Q: The target is a type II toxin-antitoxin system HicB family antitoxin from Atribacterota: MGYWAVVEKREKEFYACFPDIVDLEVRSKTIEEIKVLLKESLAERLQFLNKTDKPRPIARFNPTAQTTNPKKIPLYVFEFLYIKTE

The starting binder is a nanobody: QVQLQESGGGLVQPGSSLRLSCAASGFSFRLRGMHWVRQAPGKGPEWVSIINHTGDETNYATSVKGRFSISRDNPSKTLYLQMNSLRPEDSAVYYCARDKIYGSDVEGRLGAIDYRGQGTQVTVSS

Here is the predicted structure of the unmutated complex.
Amino acid sequence: MGYWAVVEKREKEFYACFPDIVDLEVRSKTIEEIKVLLKESLAERLQFLNKTDKPRPIARFNPTAQTTNPKKIPLYVFEFLYIKTE
Amino acid sequence: QVQLQESGGGLVQPGSSLRLSCAASGFSFRLRGMHWVRQAPGKGPEWVSIINHTGDETNYATSVKGRFSISRDNPSKTLYLQMNSLRPEDSAVYYCARDKIYGSDVEGRLGAIDYRGQGTQVTVSS
């Protein structure tokens, strides 16, 4: 179980977020650090939600689904990463 | 609970140095960029400095560049501001603040702050 993240390459850095998780944004100069930050920030958010008895965000976004319209994928996406929760 | 607690402010003469500290708790300090912001009486907040989550990149407002140095110690969850060659115009309440973005891009943006502390007063006068 996990969530898809979208990674954008900007002029001097990478930016990433989870389409299904609000207010969780990640930036770094390297894709390797982006992967680390995505995993750790997701774990922190889910731990917080669990501690406050709030439900996990529903994982609705899946860029590999055959029903995904290619024109709905943002043009700025550099990479899609699947981040497991366990 | 997120807590940021500044200390180290005081009344000093022009040309003096001060070192501010900020103790962080209630969040993963090592994942977040951190800022210093200051506010003088009757003025809006002024961004001072940023440091990324690992401490390897920093940036400063032009008014303090060359005089102030931001640093962090992730094991102790502590942020620092070394202030040298202090001037009367540096007098303000100084706030430690957390960047809402994980990692941080070291751009000085007040809108990127989601928490700040209570502040510590710095007064520079003869």

How does it sit on the target?

A: The predictions cannot place it with confidence. All structures and binding effects here, however plausible, are computed rather than measured. Numbering runs sequentially along each chain, not by an antibody scheme.

Q: Binder D105, in CDR3, has no established contacts. D105W would impair predicted recognition of the target. True?

A: Not true; predicted recognition stays about steady. Trading a negative charge for a large aromatic leaves the binder's placement unsettled, and the starting design remains the running best.

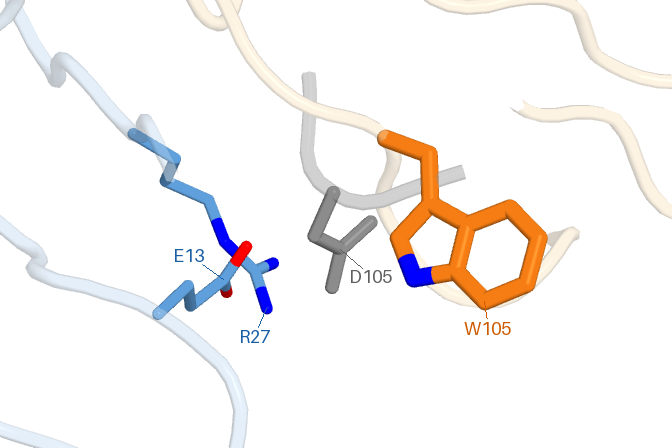
D105W is shown with the old side chain gray, the new one orange, and target E13 and R27 blue. The close-ups each come from a single predicted structure, whose polar contacts are dashed; the text goes by what most predictions agree on, which may be fewer bonds.

Q: Binder I101, also in CDR3, likewise has no defined partners. How does I101W look for binding?

A: Poor; predicted binding deteriorates, so the replacement is dropped. With neither design reliably placed, contacts cannot explain why.

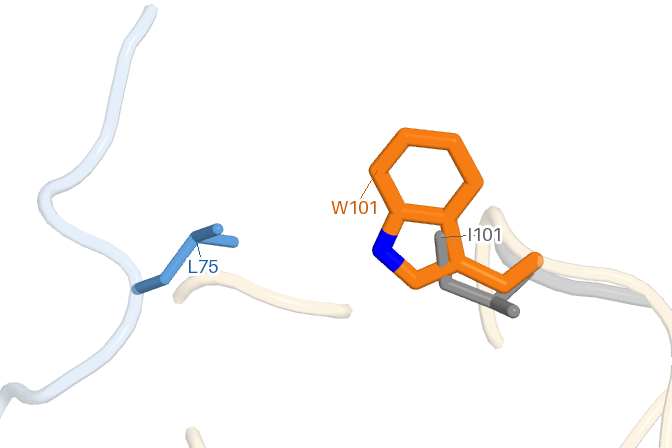
I101W appears with target L75, the old binder laid onto the new pose.

Q: Neither I101 nor R109 in CDR3 has known contacts. Gain, loss or no change from I101Y with R109S?

A: A predicted gain, making this the running best. The binder now has a credible pose, with Y101 resting against target E25 and R27 and hydrogen-bonding to R27. Binder S109 makes no lasting contact, but losing the arginine could matter indirectly, so neither replacement earns sole credit.

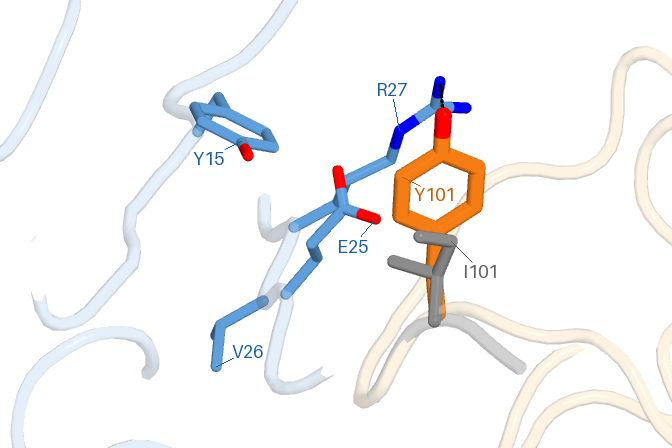
I101Y is shown with target Y15, E25, V26 and R27.

Q: G103 in CDR3 only grazes target R27 and L37. Is binding diminished in the G103A variant?

A: Yes, predicted binding is greatly diminished, so glycine stays. The pose becomes uncertain. Perhaps there is no room for even a methyl group, or the loop needs backbone angles that glycine adopts most easily.

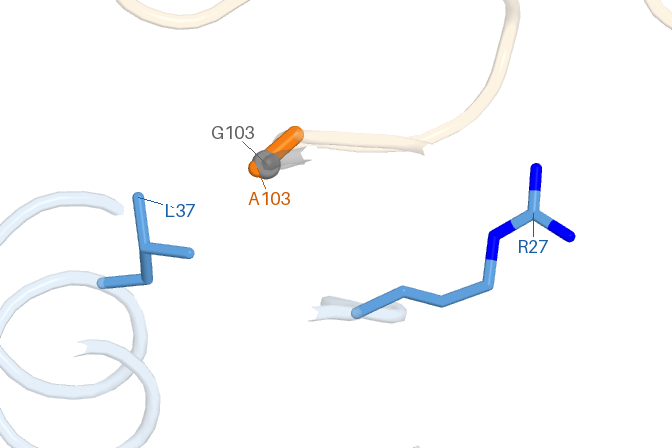
G103A is shown with target R27 and L37.

Q: At the same glycine, beside target R27 and L37, say what G103Y does to the interaction.

A: It loosens the modelled interaction severely and is discarded. No dependable pose remains. Small and large side chains both fail, which suggests a need for glycine itself.

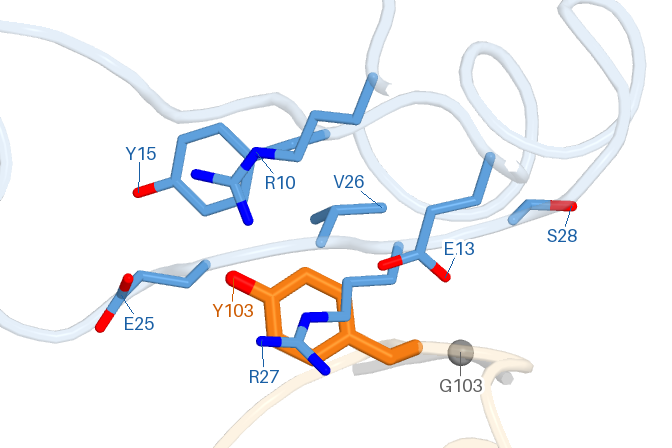
The G103Y variant is laid onto the earlier design's pose, with target residues including E25, V26, R27 and S28.

Q: Y102 in CDR3 lies against target L24, V26, S41 and E44, hydrogen-bonds to E44, and pairs its backbone with those of E25 and R27. If the Y102I variant were made, would it lose grip?

A: Yes, its grip is expected to loosen, so tyrosine stays. The binder's position becomes unclear. Isoleucine lacks both ring and hydroxyl, so it probably cannot span the gap between the target's strand and helix.

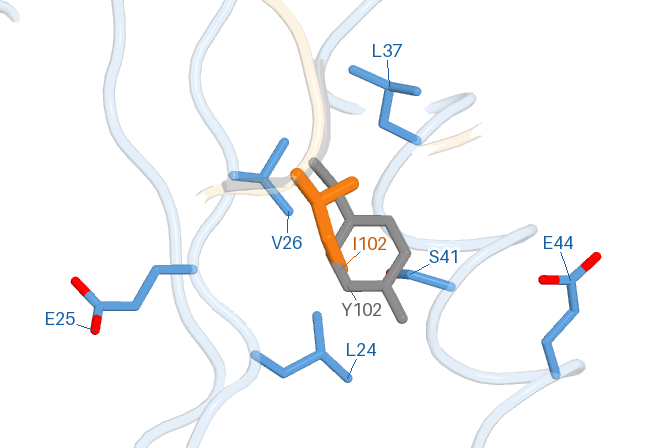
Y102I is shown with target L24, E25, V26, L37, S41 and E44.

Q: E57 in CDR2 leans on target K29 and forms a salt bridge with it. E57D would impair predicted recognition. True?

A: Not true; predicted recognition stays roughly level, and the running best keeps E57. The shorter aspartate loses the packing but retains the salt bridge, suggesting that charge matters more than length here.

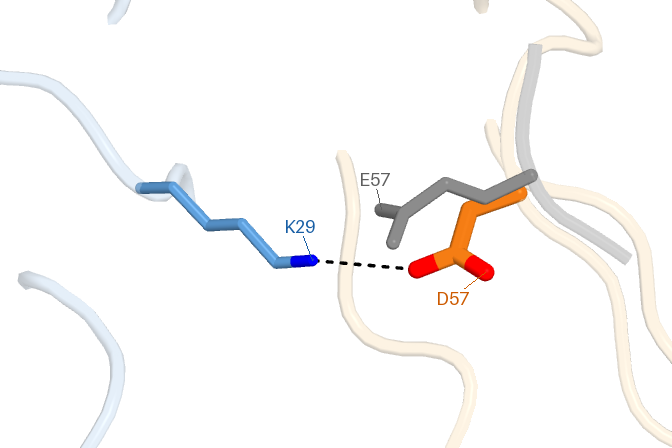
E57D is shown with target K29.

Q: H53 in CDR2 hydrogen-bonds to target E33 and touches L37, while S104 in CDR3 shares a backbone hydrogen bond with target R27. How does H53S with S104D look for binding?

A: Very poor; computed binding deteriorates sharply, and the pair is rejected. The binder can no longer be placed reliably. Serine may be too short to replace the histidine's contacts, but this variant cannot separate the two replacements.

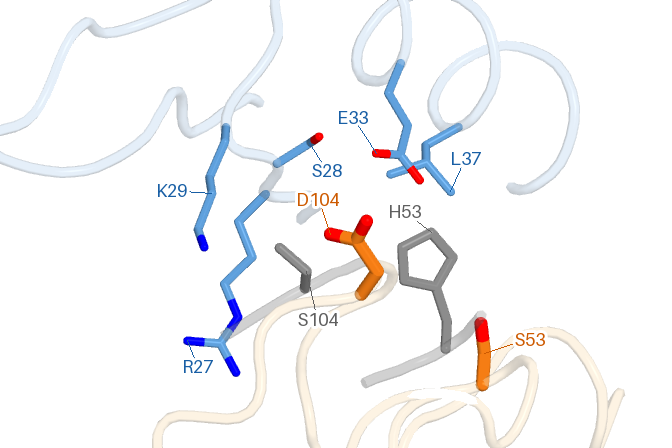
H53S and S104D appear with target R27, S28, K29, E33 and L37.

Q: D99 in CDR3 has no persistent contact with the target. Gain, loss or no change from D99N?

A: A predicted gain, and N99 joins the running best. It has no regular partner on the target either, so contacts do not explain the result. Removing the charge might favor a useful loop shape.

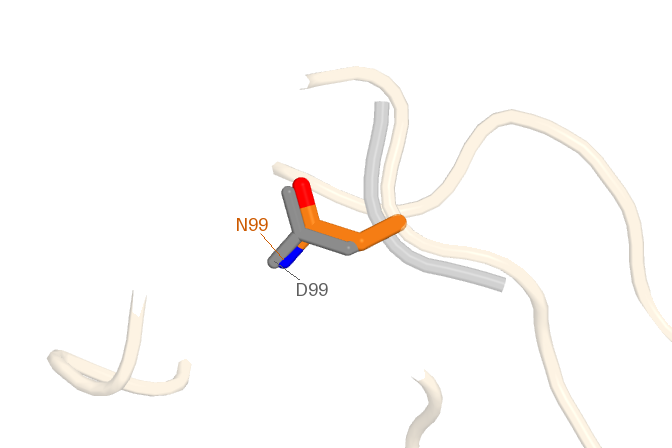
D99N is shown with no target residue close enough to draw.

Q: Binder Y102 now contacts target L24, V26 and S41, with its hydrogen bonds to E25, R27 and E44 intact, and G103 brushes target R27 and L37. Is binding diminished with Y102F plus G103S?

A: Yes, predicted binding is heavily diminished, and neither is kept. The pose is unresolved. Phenylalanine lacks the hydroxyl for target E44, but earlier variants suggest that losing the glycine could be enough.

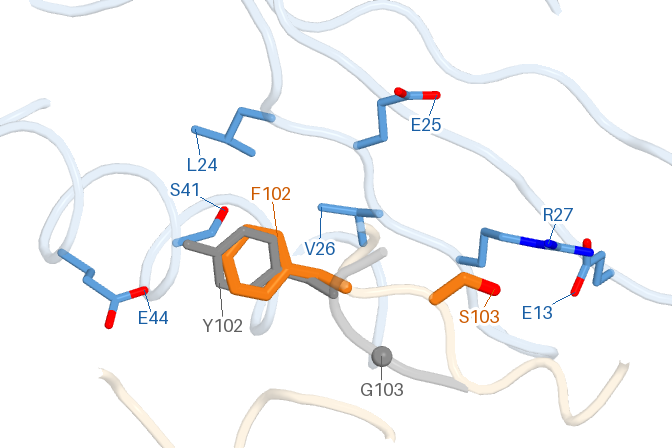
The Y102F, G103S variant is laid onto the earlier design's pose, with target residues including L24, V26, R27, S41 and E44.

Q: With N99 present, binder G103 still skims target R27 and L37. Say what G103Y does to the interaction in this setting.

A: It again loosens the predicted interaction drastically, and glycine stays. No trustworthy pose emerges, so D99N apparently does not ease the constraint here.

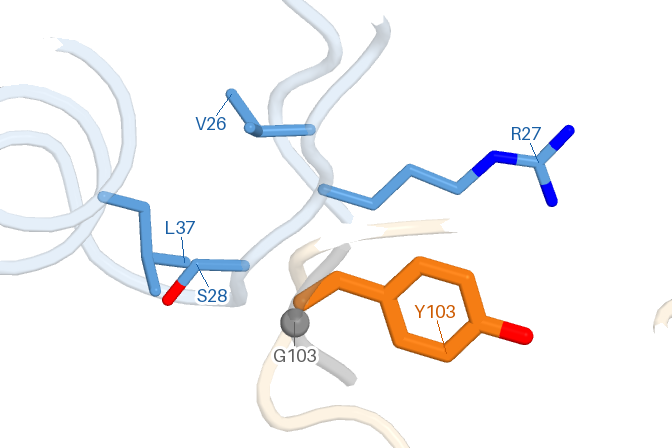
G103Y is shown with target V26, R27, S28 and L37.

Q: L31 in CDR1 rests against E40 on the target's helix. If the L31Y variant were made, would it lose grip?

A: Yes, its modelled grip would loosen greatly, so leucine remains. The binder's placement becomes doubtful, possibly because the longer, rigid ring cannot fit against the helix.

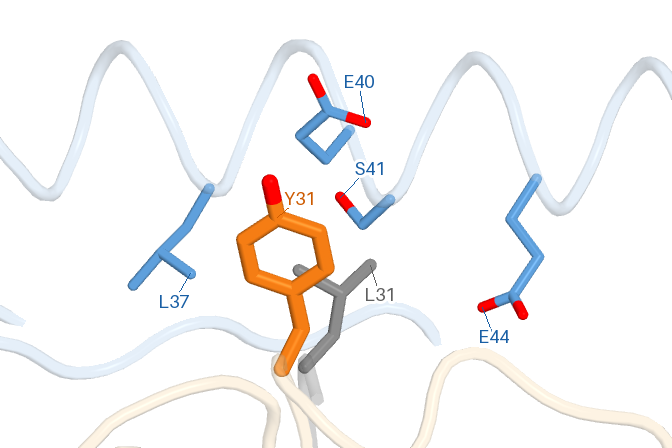
L31Y is shown with target L37, E40, S41 and E44.

Q: Binder S104 bonds to target R27, backbone to backbone. S104D alone would impair predicted recognition. True?

A: Not true; recognition is predicted to improve, and D104 enters the running best. It keeps the backbone bond and adds a salt bridge to target K29, the likely source of the gain. This points to H53S as the trouble in the earlier pair, although that variant also lacks N99.

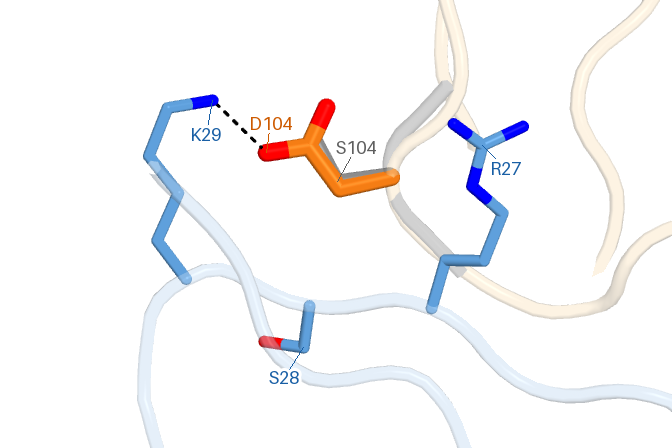
S104D is shown with target R27, S28 and K29.

Q: Binder Y101 now sits against target E25 and R27 without its earlier hydrogen bond. How does Y101A look for binding?

A: Promising: predicted binding improves, and A101 is carried forward. Alanine touches the same target residues, so the ring seems dispensable. A small side chain may let the loop settle against the strand more easily, which would also fit tryptophan's poor showing.

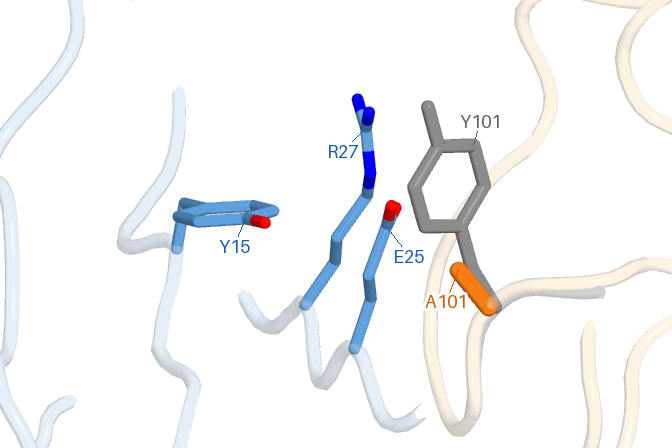
Y101A is shown with target Y15, E25 and R27.

Q: R30 in CDR1 forms a salt bridge with target E40, and binder Y102 holds target L24, E25, V26, R27, S41 and E44. Gain, loss or no change from R30Y with Y102H?

A: A large predicted loss, so the running best stands. There is no convincing pose. R30Y removes the charge behind the salt bridge and Y102H shrinks a well-packed ring, so either or both could be responsible.

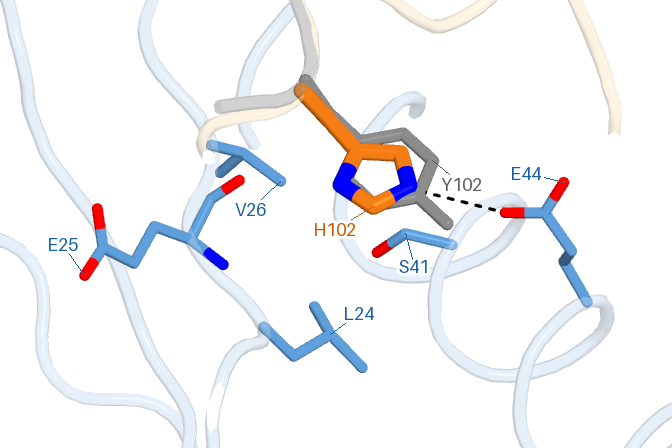
Y102H is shown with target L24, E25, V26, S41 and E44.

Q: Starting from those same Y102 contacts, is binding diminished by Y102H alone?

A: Yes, computed binding is greatly diminished, and tyrosine is retained. Placement is again uncertain. The smaller, more polar histidine probably cannot both pack against target L24 and V26 and reach E44. Since this replacement suffices for a large loss, the effect of R30Y remains unknown.

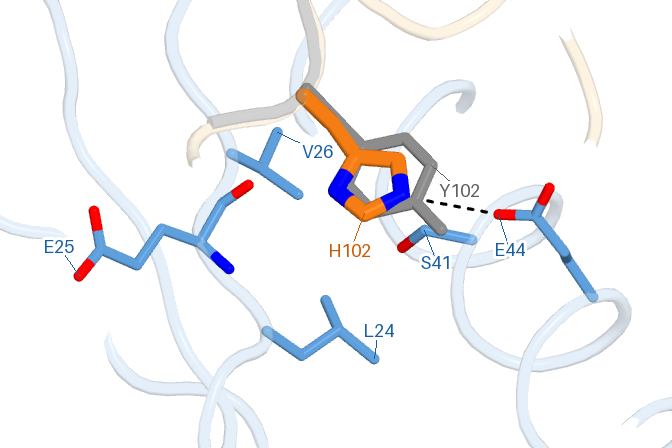
Y102H appears with target L24, E25, V26, S41 and E44.

Q: Which design is best overall?

A: The one carrying D99N, I101A, S104D and R109S relative to the start: QVQLQESGGGLVQPGSSLRLSCAASGFSFRLRGMHWVRQAPGKGPEWVSIINHTGDETNYATSVKGRFSISRDNPSKTLYLQMNSLRPEDSAVYYCARNKAYGDDVEGSLGAIDYRGQGTQVTVSS

Its predicted binding is far better than the starting design's, with moderate confidence in the modelled interface.

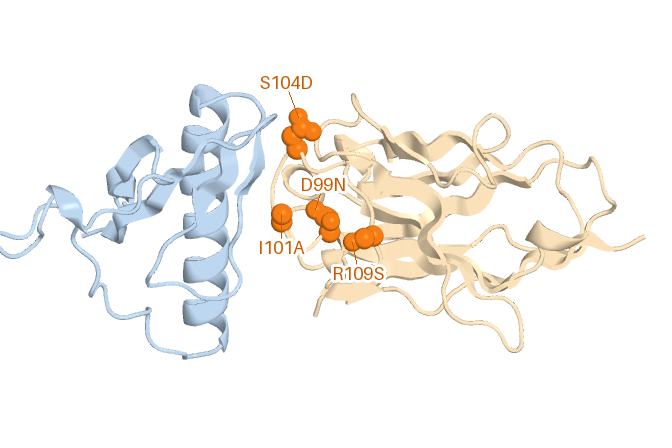
The whole final complex shows the target pale blue, the binder pale orange, and side chains that differ from the start as orange spheres.

Q: What does this target want from a binder?

A: The predictions favor a CDR3 that pairs its backbone with target E25 and R27 through binder positions 102 and 104. They prefer tyrosine at 102, packed against target L24, V26 and S41 and hydrogen-bonded to E44. Around it they favor a small alanine at 101, glycine at 103, aspartate at 104 and neutral asparagine at 99.

Charges are complementary in the model. Binder E57 and D104 meet target K29, with either acid tolerated at 57, and binder R30 meets target E40. Binder D105 lies against target R27, and binder E107 forms a salt bridge with that arginine, though close to the like charge of target E13. Along the target's helix, E33 hydrogen-bonds with binder H53, E40 supports binder L31, and E44 hydrogen-bonds with binder S28. No variant isolates the contribution of binder S28, R30, E107 or S109.

The predictions argue against adding a side chain at 103, replacing Y102 with isoleucine or histidine, putting bulky aromatics at 31 or 101 and, less certainly, shortening H53 to serine.